Designing a nanobody against a MazG-like protein

The target is a MazG-like family protein from Streptomyces griseus, or possibly one domain of it: MTTPDYWPTIDGLVDWLDERNGRPEPELTLRVLKLSEEVGEVAQAWIGFLGQNPRKGVTHRRVDVADELCDVIVTASVALASIVEDPASHFDKKLRQIAAARPRTP

The binder is a nanobody (VHH) that starts as: QVQLVESGGGLVQPGGSLRLSCAASGFTDRISIVAWFRQAPGKEREGVSWLGGSSGITTYVDSVKDRFTISRHNANNTVYLQMNMLKPEDTAIYYCAALVDVSPRNKHLSIAYWGQGTQVTVSS

Predicted structure:
């Protein structure tokens, strides 16, 4: 799913955050809660891409939506790496579980 | 100089109401989350409610849902927590927190700022 440098890069972001903010439970809470804001920004970008607000028209490009989706993925990865010791292994295991649970033809 | 100042705490009877204010000043970067936390005597600081800076999404923990309302007044850069139907178990120091992105292009390097807290006491 990811490049060879993905989880080391995420770990670097977590290290920066830990150095600046510490790692107490309220800080971990904020790292998780930030995800709600990032998801909201995806929705805003998608609406802007579709031009659904007639007053504003089209305000976003497809690449802007893709960038916001990446921000969600990275924010979630930072949160995961903040709360488990081996986020790569945890993610891979979950992904395999999802893939194995796919429905087959009736 | 970045500063968060809470106000509006006090003593109130059960069933009463209070409105807390969190005045933000000195912020030049994007605020991604503004949150209210509280810390009751002998307990850990816990989240109560939060507001998305851009999205405007509001969220509440179950124990305060339908009693507390978080809102924002952009003209004075202030976030409010309206607390209705207060109970003795709401007694705590209430803290405002802001999660601020270092730059618009890097939302993943964020600094958490905290106010000094305001006391809310709910008692007969």
């Amino acid at each position: 799913m990811t490049t060879p440098d993905y989880w080391p890069t995420i770990d670097g972001l977590v290290d920066w955050l830990d150095e600046r903010n510490g790692r107490p439970e309220p800080e971990l809470t904020l790292r998780v809660l930030k995800l709600s804001e990032e998801v909201g920004e995806v929705a805003q970008a998608w609406i802007g891409f579709l031009g659904q607000n007639p007053r504003k028209g089209v305000t976003h490009r497809r690449v802007d939506v893709a960038d916001e989706l990446c921000d969600v993925i990275v924010t979630a990865s930072v949160a995961l790496a903040s709360i488990v010791e081996d986020p790569a292994s945890h993610f891979d295991k979950k992904l395999r579980q999802i893939a194995a649970a796919r429905p087959r033809t009736p | 100089q970045v500063q968060l100042v809470e106000s509006g705490g006090g003593l109130v009877q059960p069933g009463g109401s209070l409105r807390l204010s969190c005045a933000a000043s000195g912020f030049t970067d994007r605020i991604s989350i503004v949150a209210w936390f509280r810390q009751a005597p002998g307990k850990e600081r816990e989240g109560v409610s939060w507001l998305g800076g851009s999205s405007g999404i509001t969220t509440y923990v179950d124990s305060v849902k339908d009693r507390f309302t978080i809102s924002r007044h952009n003209a004075n850069n202030t976030v409010y927590l309206q607390m209705n139907m207060l109970k003795p178990e709401d007694t705590a120091i209430y803290y405002c927190a802001a999660l601020v992105d270092v730059s618009p292009r890097n939302k993943h390097l964020s600094i958490a700022y905290w106010g000094q807290g305001t006391q809310v006491t709910v008692s007969s």

The site is helical. Binder CDR1 and CDR2 sit near the target's L33, K34, E37 and E41, while the framework rests against P26, T29 and L30. CDR3 reaches from the target's W16 and N21 across to E68 and D71. Residues are numbered sequentially along each chain, not by an antibody scheme.

All structures and binding outcomes here are predictions, with no experiment behind them. Each round makes replacements in the running best, and they carry forward only if predicted binding improves.

Round 1. Problem: If W50→Y and S55→K in CDR2 and K107→H in CDR3 were the only differences from the running best, would binding remain the same? Solution: No, it is predicted to fall sharply. Binder K107 forms salt bridges with the target's E38, E41, E68 and D71, whereas the mostly uncharged histidine keeps only a backbone hydrogen bond to K34. K55 gives up serine's hydrogen bonds to target E37 and lies against Q44. Y50 touches target L33 as tryptophan does, so the lost polar contacts are the likelier cause.

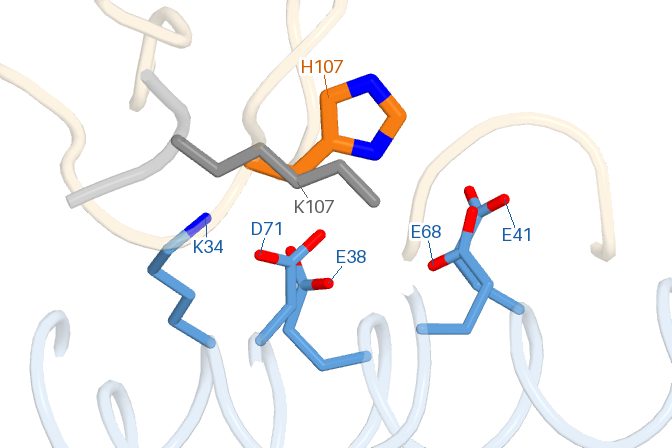
K107→H near target K34, E38, E41, E68 and D71, with the old side chain gray, the new one orange and target residues blue. In every panel, a dashed line is a polar contact in that particular model; the text goes by what most predictions agree on, which may be fewer bonds.

Round 2. Problem: Tell me if S55→T with I57→V, both in CDR2, compromises binding. Solution: No, predicted binding is about the same. Threonine retains a hydroxyl, and with it serine's hydrogen bonds to target E37 and its contact with G40. Binder I57 only grazes target S36 and G40, so shortening it gives up little.

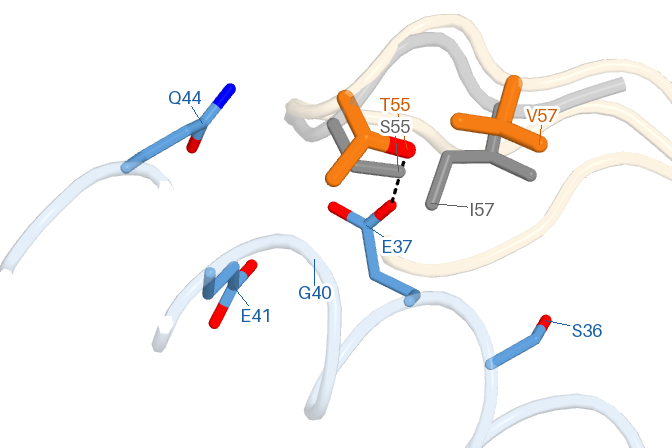
S55→T and I57→V beside target S36, E37, G40, E41 and Q44.

Round 3. Problem: Would G53→I with S54→W in CDR2 hurt the binder's grip on the target? Solution: Yes, the predicted grip is much weaker. Both positions keep backbone hydrogen bonds to target E37, but W54 loses the one to Q44 and presses against E37, E41 and Q44. Binder R30 also loses its salt bridges to E37 and E41. Two bulky, nonpolar side chains may crowd this polar surface.

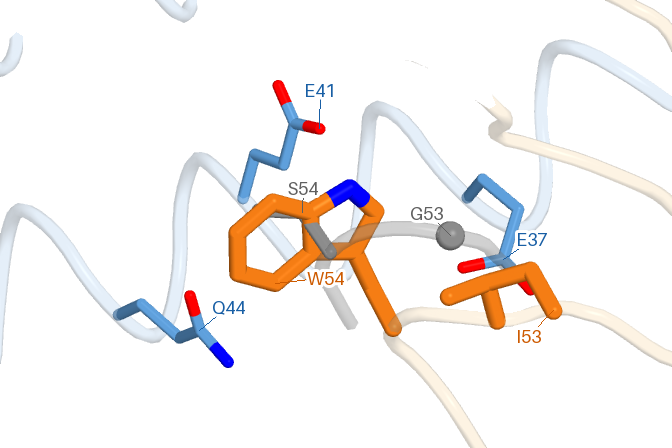
S54→W and G53→I beside target E37, E41 and Q44.

Round 4. Problem: If R30→S in CDR1 and S54→L in CDR2 were the only differences, would binding remain the same? Solution: Yes, roughly, in the prediction. L54 preserves serine's backbone hydrogen bonds to target E37 and Q44. S30 abandons arginine's salt bridges to E37, E38 and E41, but also removes a positive charge near the target's K34. These effects may offset each other, and the arginine appears dispensable.

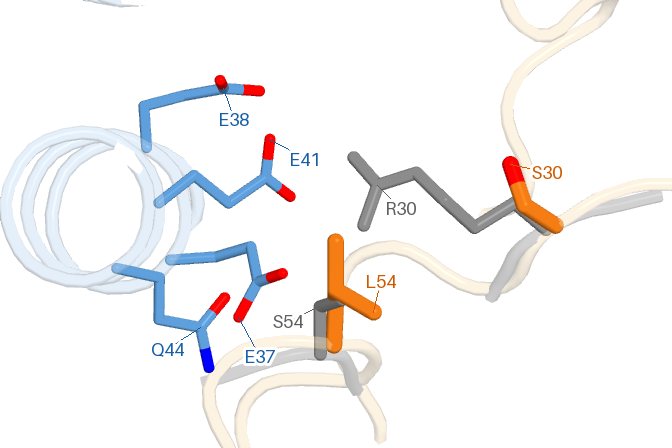
S54→L and R30→S near target E37, E38, E41 and Q44.

Round 5. Problem: Tell me if I57→H in CDR2, with H108→M and S110→K in CDR3, compromises binding. Solution: Yes, predicted binding is severely compromised, and no reliable bound arrangement emerges, so the new contacts are unknown. Methionine cannot reproduce the hydrogen bonds from binder H108 to target D71 and T75. Lysine at 110 would put a positive charge where serine bonds to target K34. Either could be responsible, and the peripheral position 57 cannot be excluded.

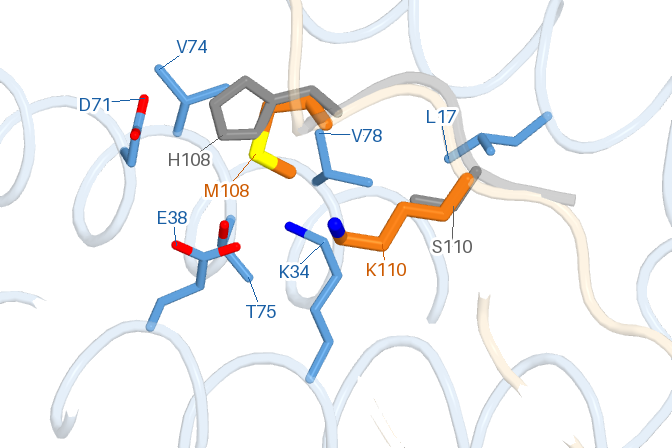
H108→M and S110→K with target L17, K34, E38, D71, V74 and T75.

Round 6. Problem: Would R30→F in CDR1, G53→R in CDR2 and L99→I in CDR3 hurt the binder's grip? Solution: Yes, they are predicted to weaken it. F30 finds no lasting contact in place of arginine's salt bridges, and R53 adds nothing to glycine's backbone bond with target E37. Leucine at 99 lies against target L30 and K34, but isoleucine reaches only L30. Since round 4 tolerates losing R30, positions 53 and 99 are the stronger suspects.

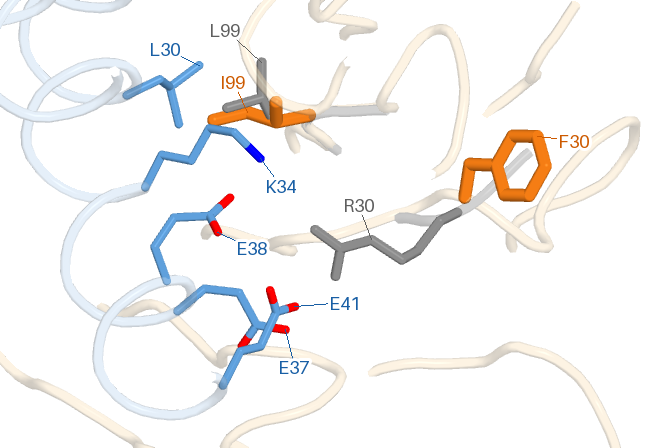
L99→I and R30→F near target L30, K34, E37, E38 and E41.

Round 7. Problem: If L109→F and I111→T in CDR3 were the only differences, would binding remain the same? Solution: No, it is predicted to increase. Leucine at 109 touches target W16, and the larger phenylalanine ring covers L13 as well. I111 merely brushes target W16 and N21, whereas threonine's hydroxyl hydrogen bonds to R20. Each side chain seems to suit its surroundings, one nonpolar and one polar. Both replacements join the running best.

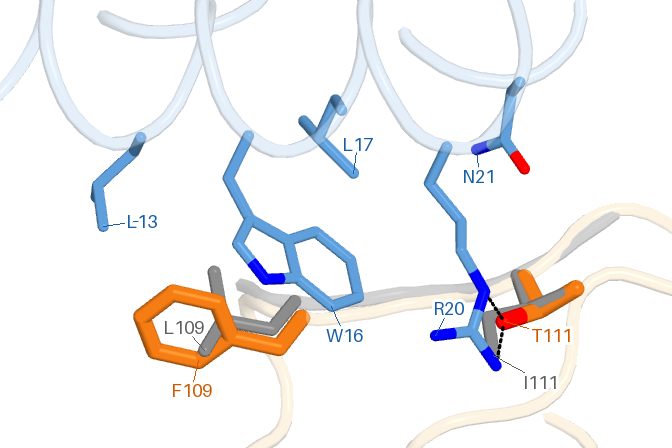
L109→F and I111→T beside target L13, W16, L17, R20 and N21.

Round 8. Problem: Tell me if S55→K in CDR2 with S110→D in CDR3 compromises binding. Solution: Yes, predicted binding drops steeply. D110 turns serine's hydrogen bond with target K34 into a salt bridge, but K55 loses hold of E37 and G40, and neighbouring binder S54 lets go of E41 and Q44. As in round 1, a long lysine seems a poor substitute for the short hydroxyl at 55, even beside an acid.

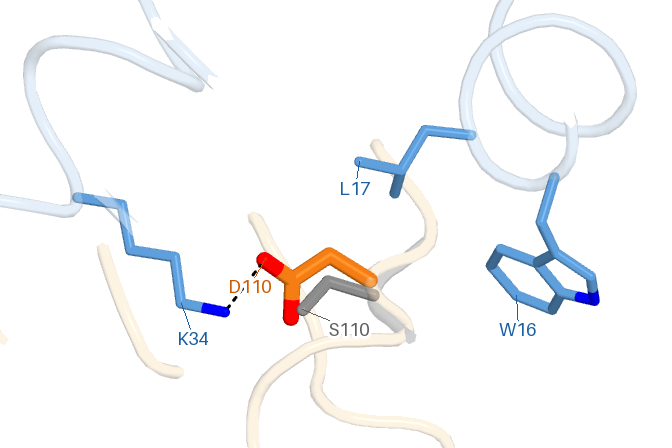
S110→D near target W16, L17 and K34.

Round 9. Problem: Would W50→Y and G52→R in CDR2, with T111→R in CDR3, hurt the binder's grip? Solution: Yes, the modelled grip weakens greatly. Y50 adds target T29 to its L33 contact. R52 bonds to target S36 and lies against L33 and E37, where glycine hardly touches anything. However, R111 loses threonine's bond to target R20, and binder I33 slips off E37. The added bulk at 52 may disturb how the loops sit.

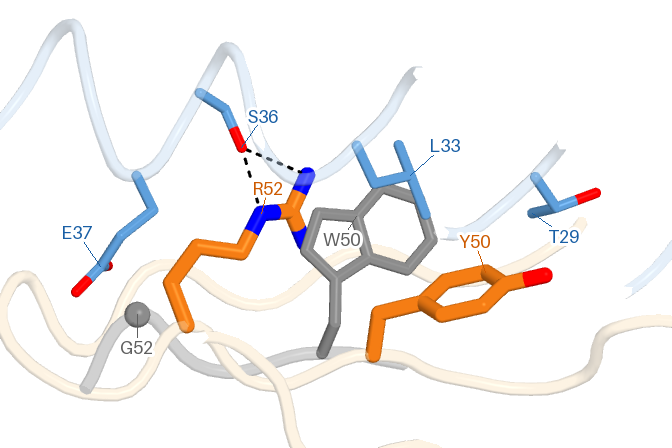
W50→Y and G52→R beside target T29, L33, S36 and E37.

Round 10. Problem: If R30→E and A35→P in CDR1 and G52→M in CDR2 were the only differences, would binding remain the same? Solution: No, a large decrease is predicted. Binder R30 now only skims target E41, and E30 makes no stable contact. P35 gains contact with target L30, and M52 with S36 and E37, but binder S54 releases E41 and Q44. Methionine may displace CDR2, and proline may strain the strand that holds position 35.

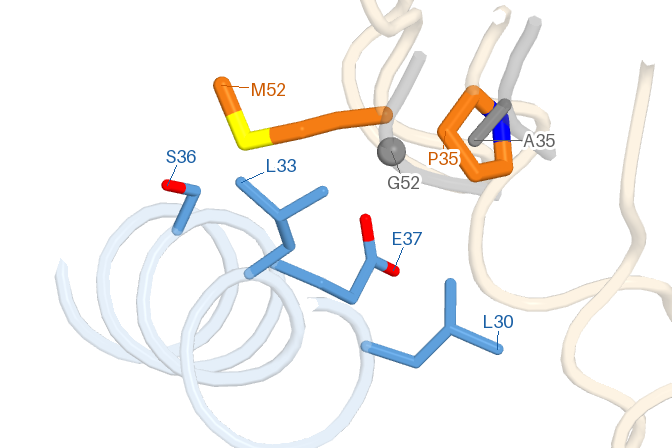
G52→M and A35→P beside target L30, L33, S36 and E37.

Round 11. Problem: Tell me if G52→H and G53→S in CDR2, with D101→T in CDR3, compromise binding. Solution: Yes, heavily, according to the prediction. H52 gains contacts with target S36 and E37, but S53 loses glycine's backbone hydrogen bond to E37. T101 also forfeits aspartate's salt bridge to target K34. The glycines may permit a close approach or a backbone shape that other residues cannot match.

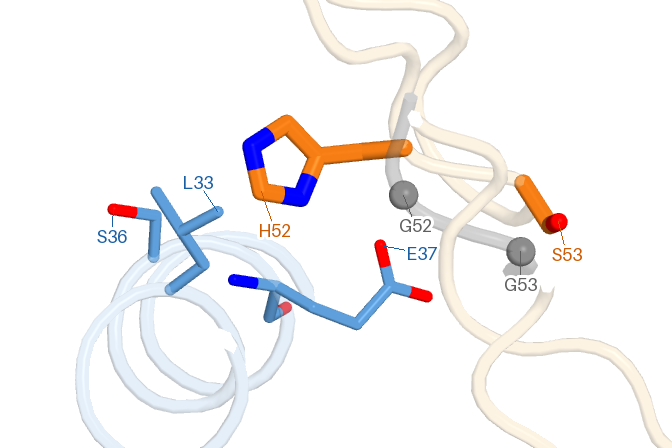
G52→H and G53→S beside target L33, S36 and E37.

Round 12. Problem: Would S55→T in CDR2, with D101→N and T111→V in CDR3, hurt the binder's grip? Solution: No, it is expected to hold about steady. T55 again keeps the hydrogen bonds to target E37 and now touches E41 too. N101 loses the salt bridge to target K34, and V111 the hydrogen bond to R20. Neither bond appears essential, which suggests that F109 matters more in round 7 and the glycines more in round 11.

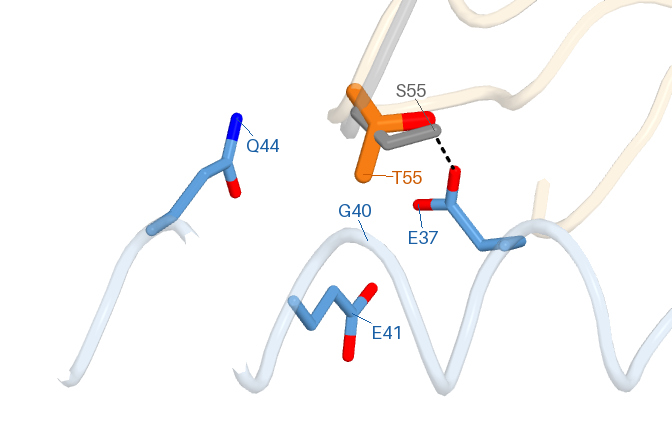
S55→T beside target E37, G40, E41 and Q44.

Round 13. Problem: If K107→N and A112→L in CDR3 were the only differences, would binding remain the same? Solution: No, it is predicted to decrease. L112 keeps alanine's backbone bond to target N21 and adds contact with N21 and E27. N107 hydrogen bonds to target E38, but the salt bridges to E38, E41, E68 and D71 disappear. Together with round 1, this suggests that the acidic cluster favors a long, positive side chain.

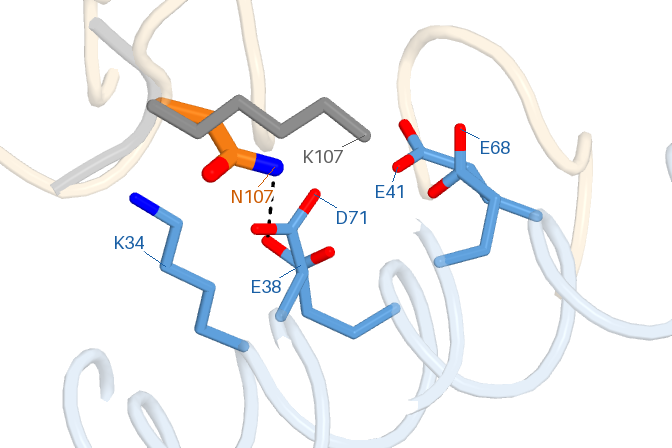
K107→N among target K34, E38, E41, E68 and D71.

Round 14. Problem: Tell me if W50→D and G56→D in CDR2, with S110→Y in CDR3, compromise binding. Solution: They don't; they are predicted to strengthen it. Y110 keeps the backbone bond to target N21 and trades serine's hydrogen bond with K34 for packing against L17 and K34. D50 still touches target L33, and D56, like glycine, only grazes E37. Tyrosine's broader contact is a plausible source of the gain, though it is not tested alone. All three replacements join the running best.

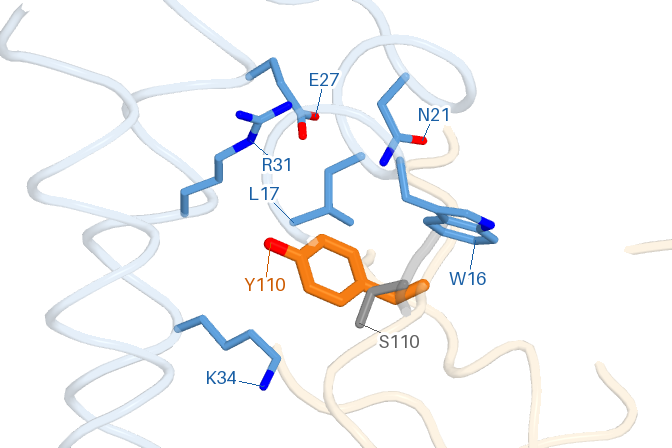
S110→Y among target W16, L17, N21, E27, R31 and K34.

Round 15. Problem: Would R30→P in CDR1 with G52→R in CDR2 hurt the binder's grip? Solution: Yes, a weaker grip is predicted. In the running best, binder R30 again forms salt bridges with target E37 and E41, which proline cannot do. R52 bonds to target S36 and leans on E37, but binder G53 and S54 lose their backbone bonds to E37. Once more, a side chain at 52 seems to gain contacts at its neighbours' expense.

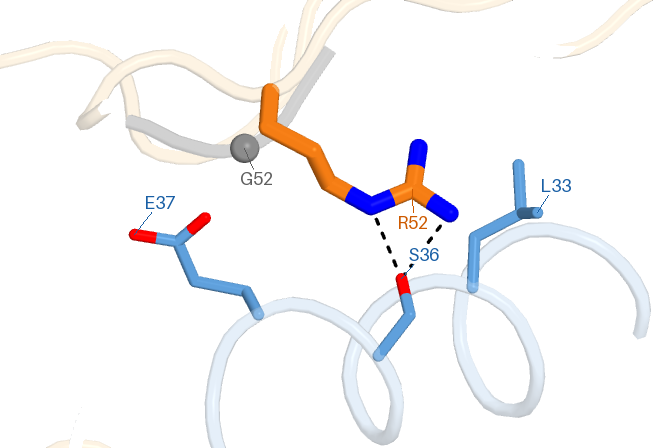
G52→R beside target L33, S36 and E37.

Round 16. Problem: If F109→T, Y110→R and A112→R in CDR3 were the only differences, would binding remain the same? Solution: No, the prediction is a decrease. T109 keeps target W16 but loses L13. R110 packs much as tyrosine does, yet brings positive charge close to target R31 and K34. R112 gains a salt bridge to target E27, apparently too little to offset the lost nonpolar contact and the likely repulsion.

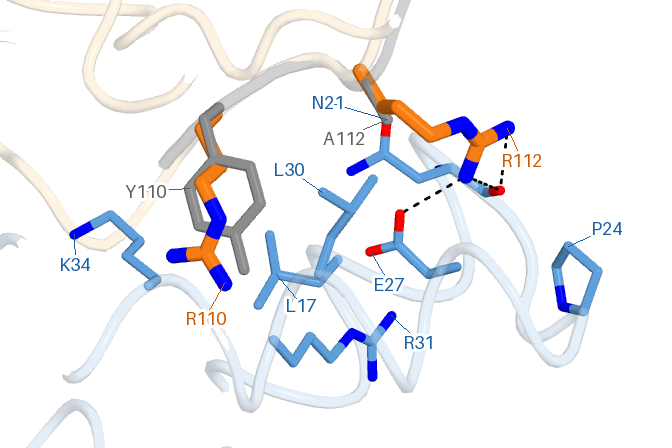
Y110→R and A112→R near target L17, N21, E27, L30, R31 and K34.

The best design overall comes from round 14 and carries W50→D, G56→D, L109→F, S110→Y and I111→T. It is predicted to bind far better than the starting nanobody, with a confidently modelled interface.

Its sequence is: QVQLVESGGGLVQPGGSLRLSCAASGFTDRISIVAWFRQAPGKEREGVSDLGGSSDITTYVDSVKDRFTISRHNANNTVYLQMNMLKPEDTAIYYCAALVDVSPRNKHFYTAYWGQGTQVTVSS

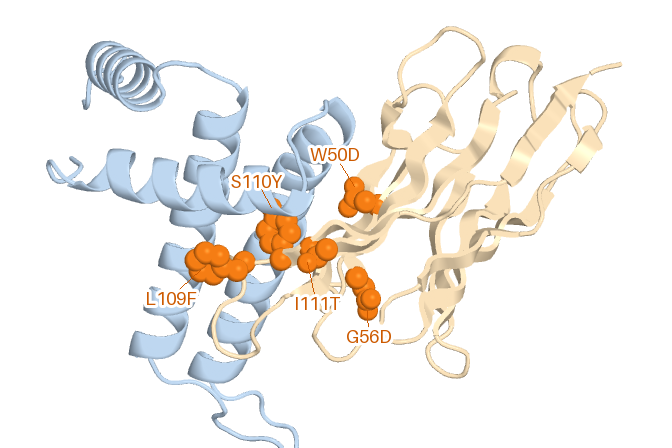
The whole final complex, with the target pale blue, the binder pale orange and side chains that differ from the start as orange spheres.

What does this target want from a binder? Because replacements come in groups, the lessons for single positions are inferences. In CDR3, the predictions favor lysine at 107 for the target's E38, E41, E68 and D71, and aromatic rings at 109 and 110 for its L13, W16, L17 and K34. They also favor keeping binder L99, H108 and A112. In CDR2, they favor glycines at 52 and 53 and serine or threonine at 55, holding the loop close to target E37. Binder I33, F37 and W114 supply nonpolar contact along the target's P26 to L33 stretch, though they are never varied.

Binder positions 30, 54, 57, 101 and 111 each accept some change, and aspartate is accommodated at 50 and 56. The predictions argue against bulk at 52 or 53, lysine at 55, loss of the charge at 107 and a positive charge at 110.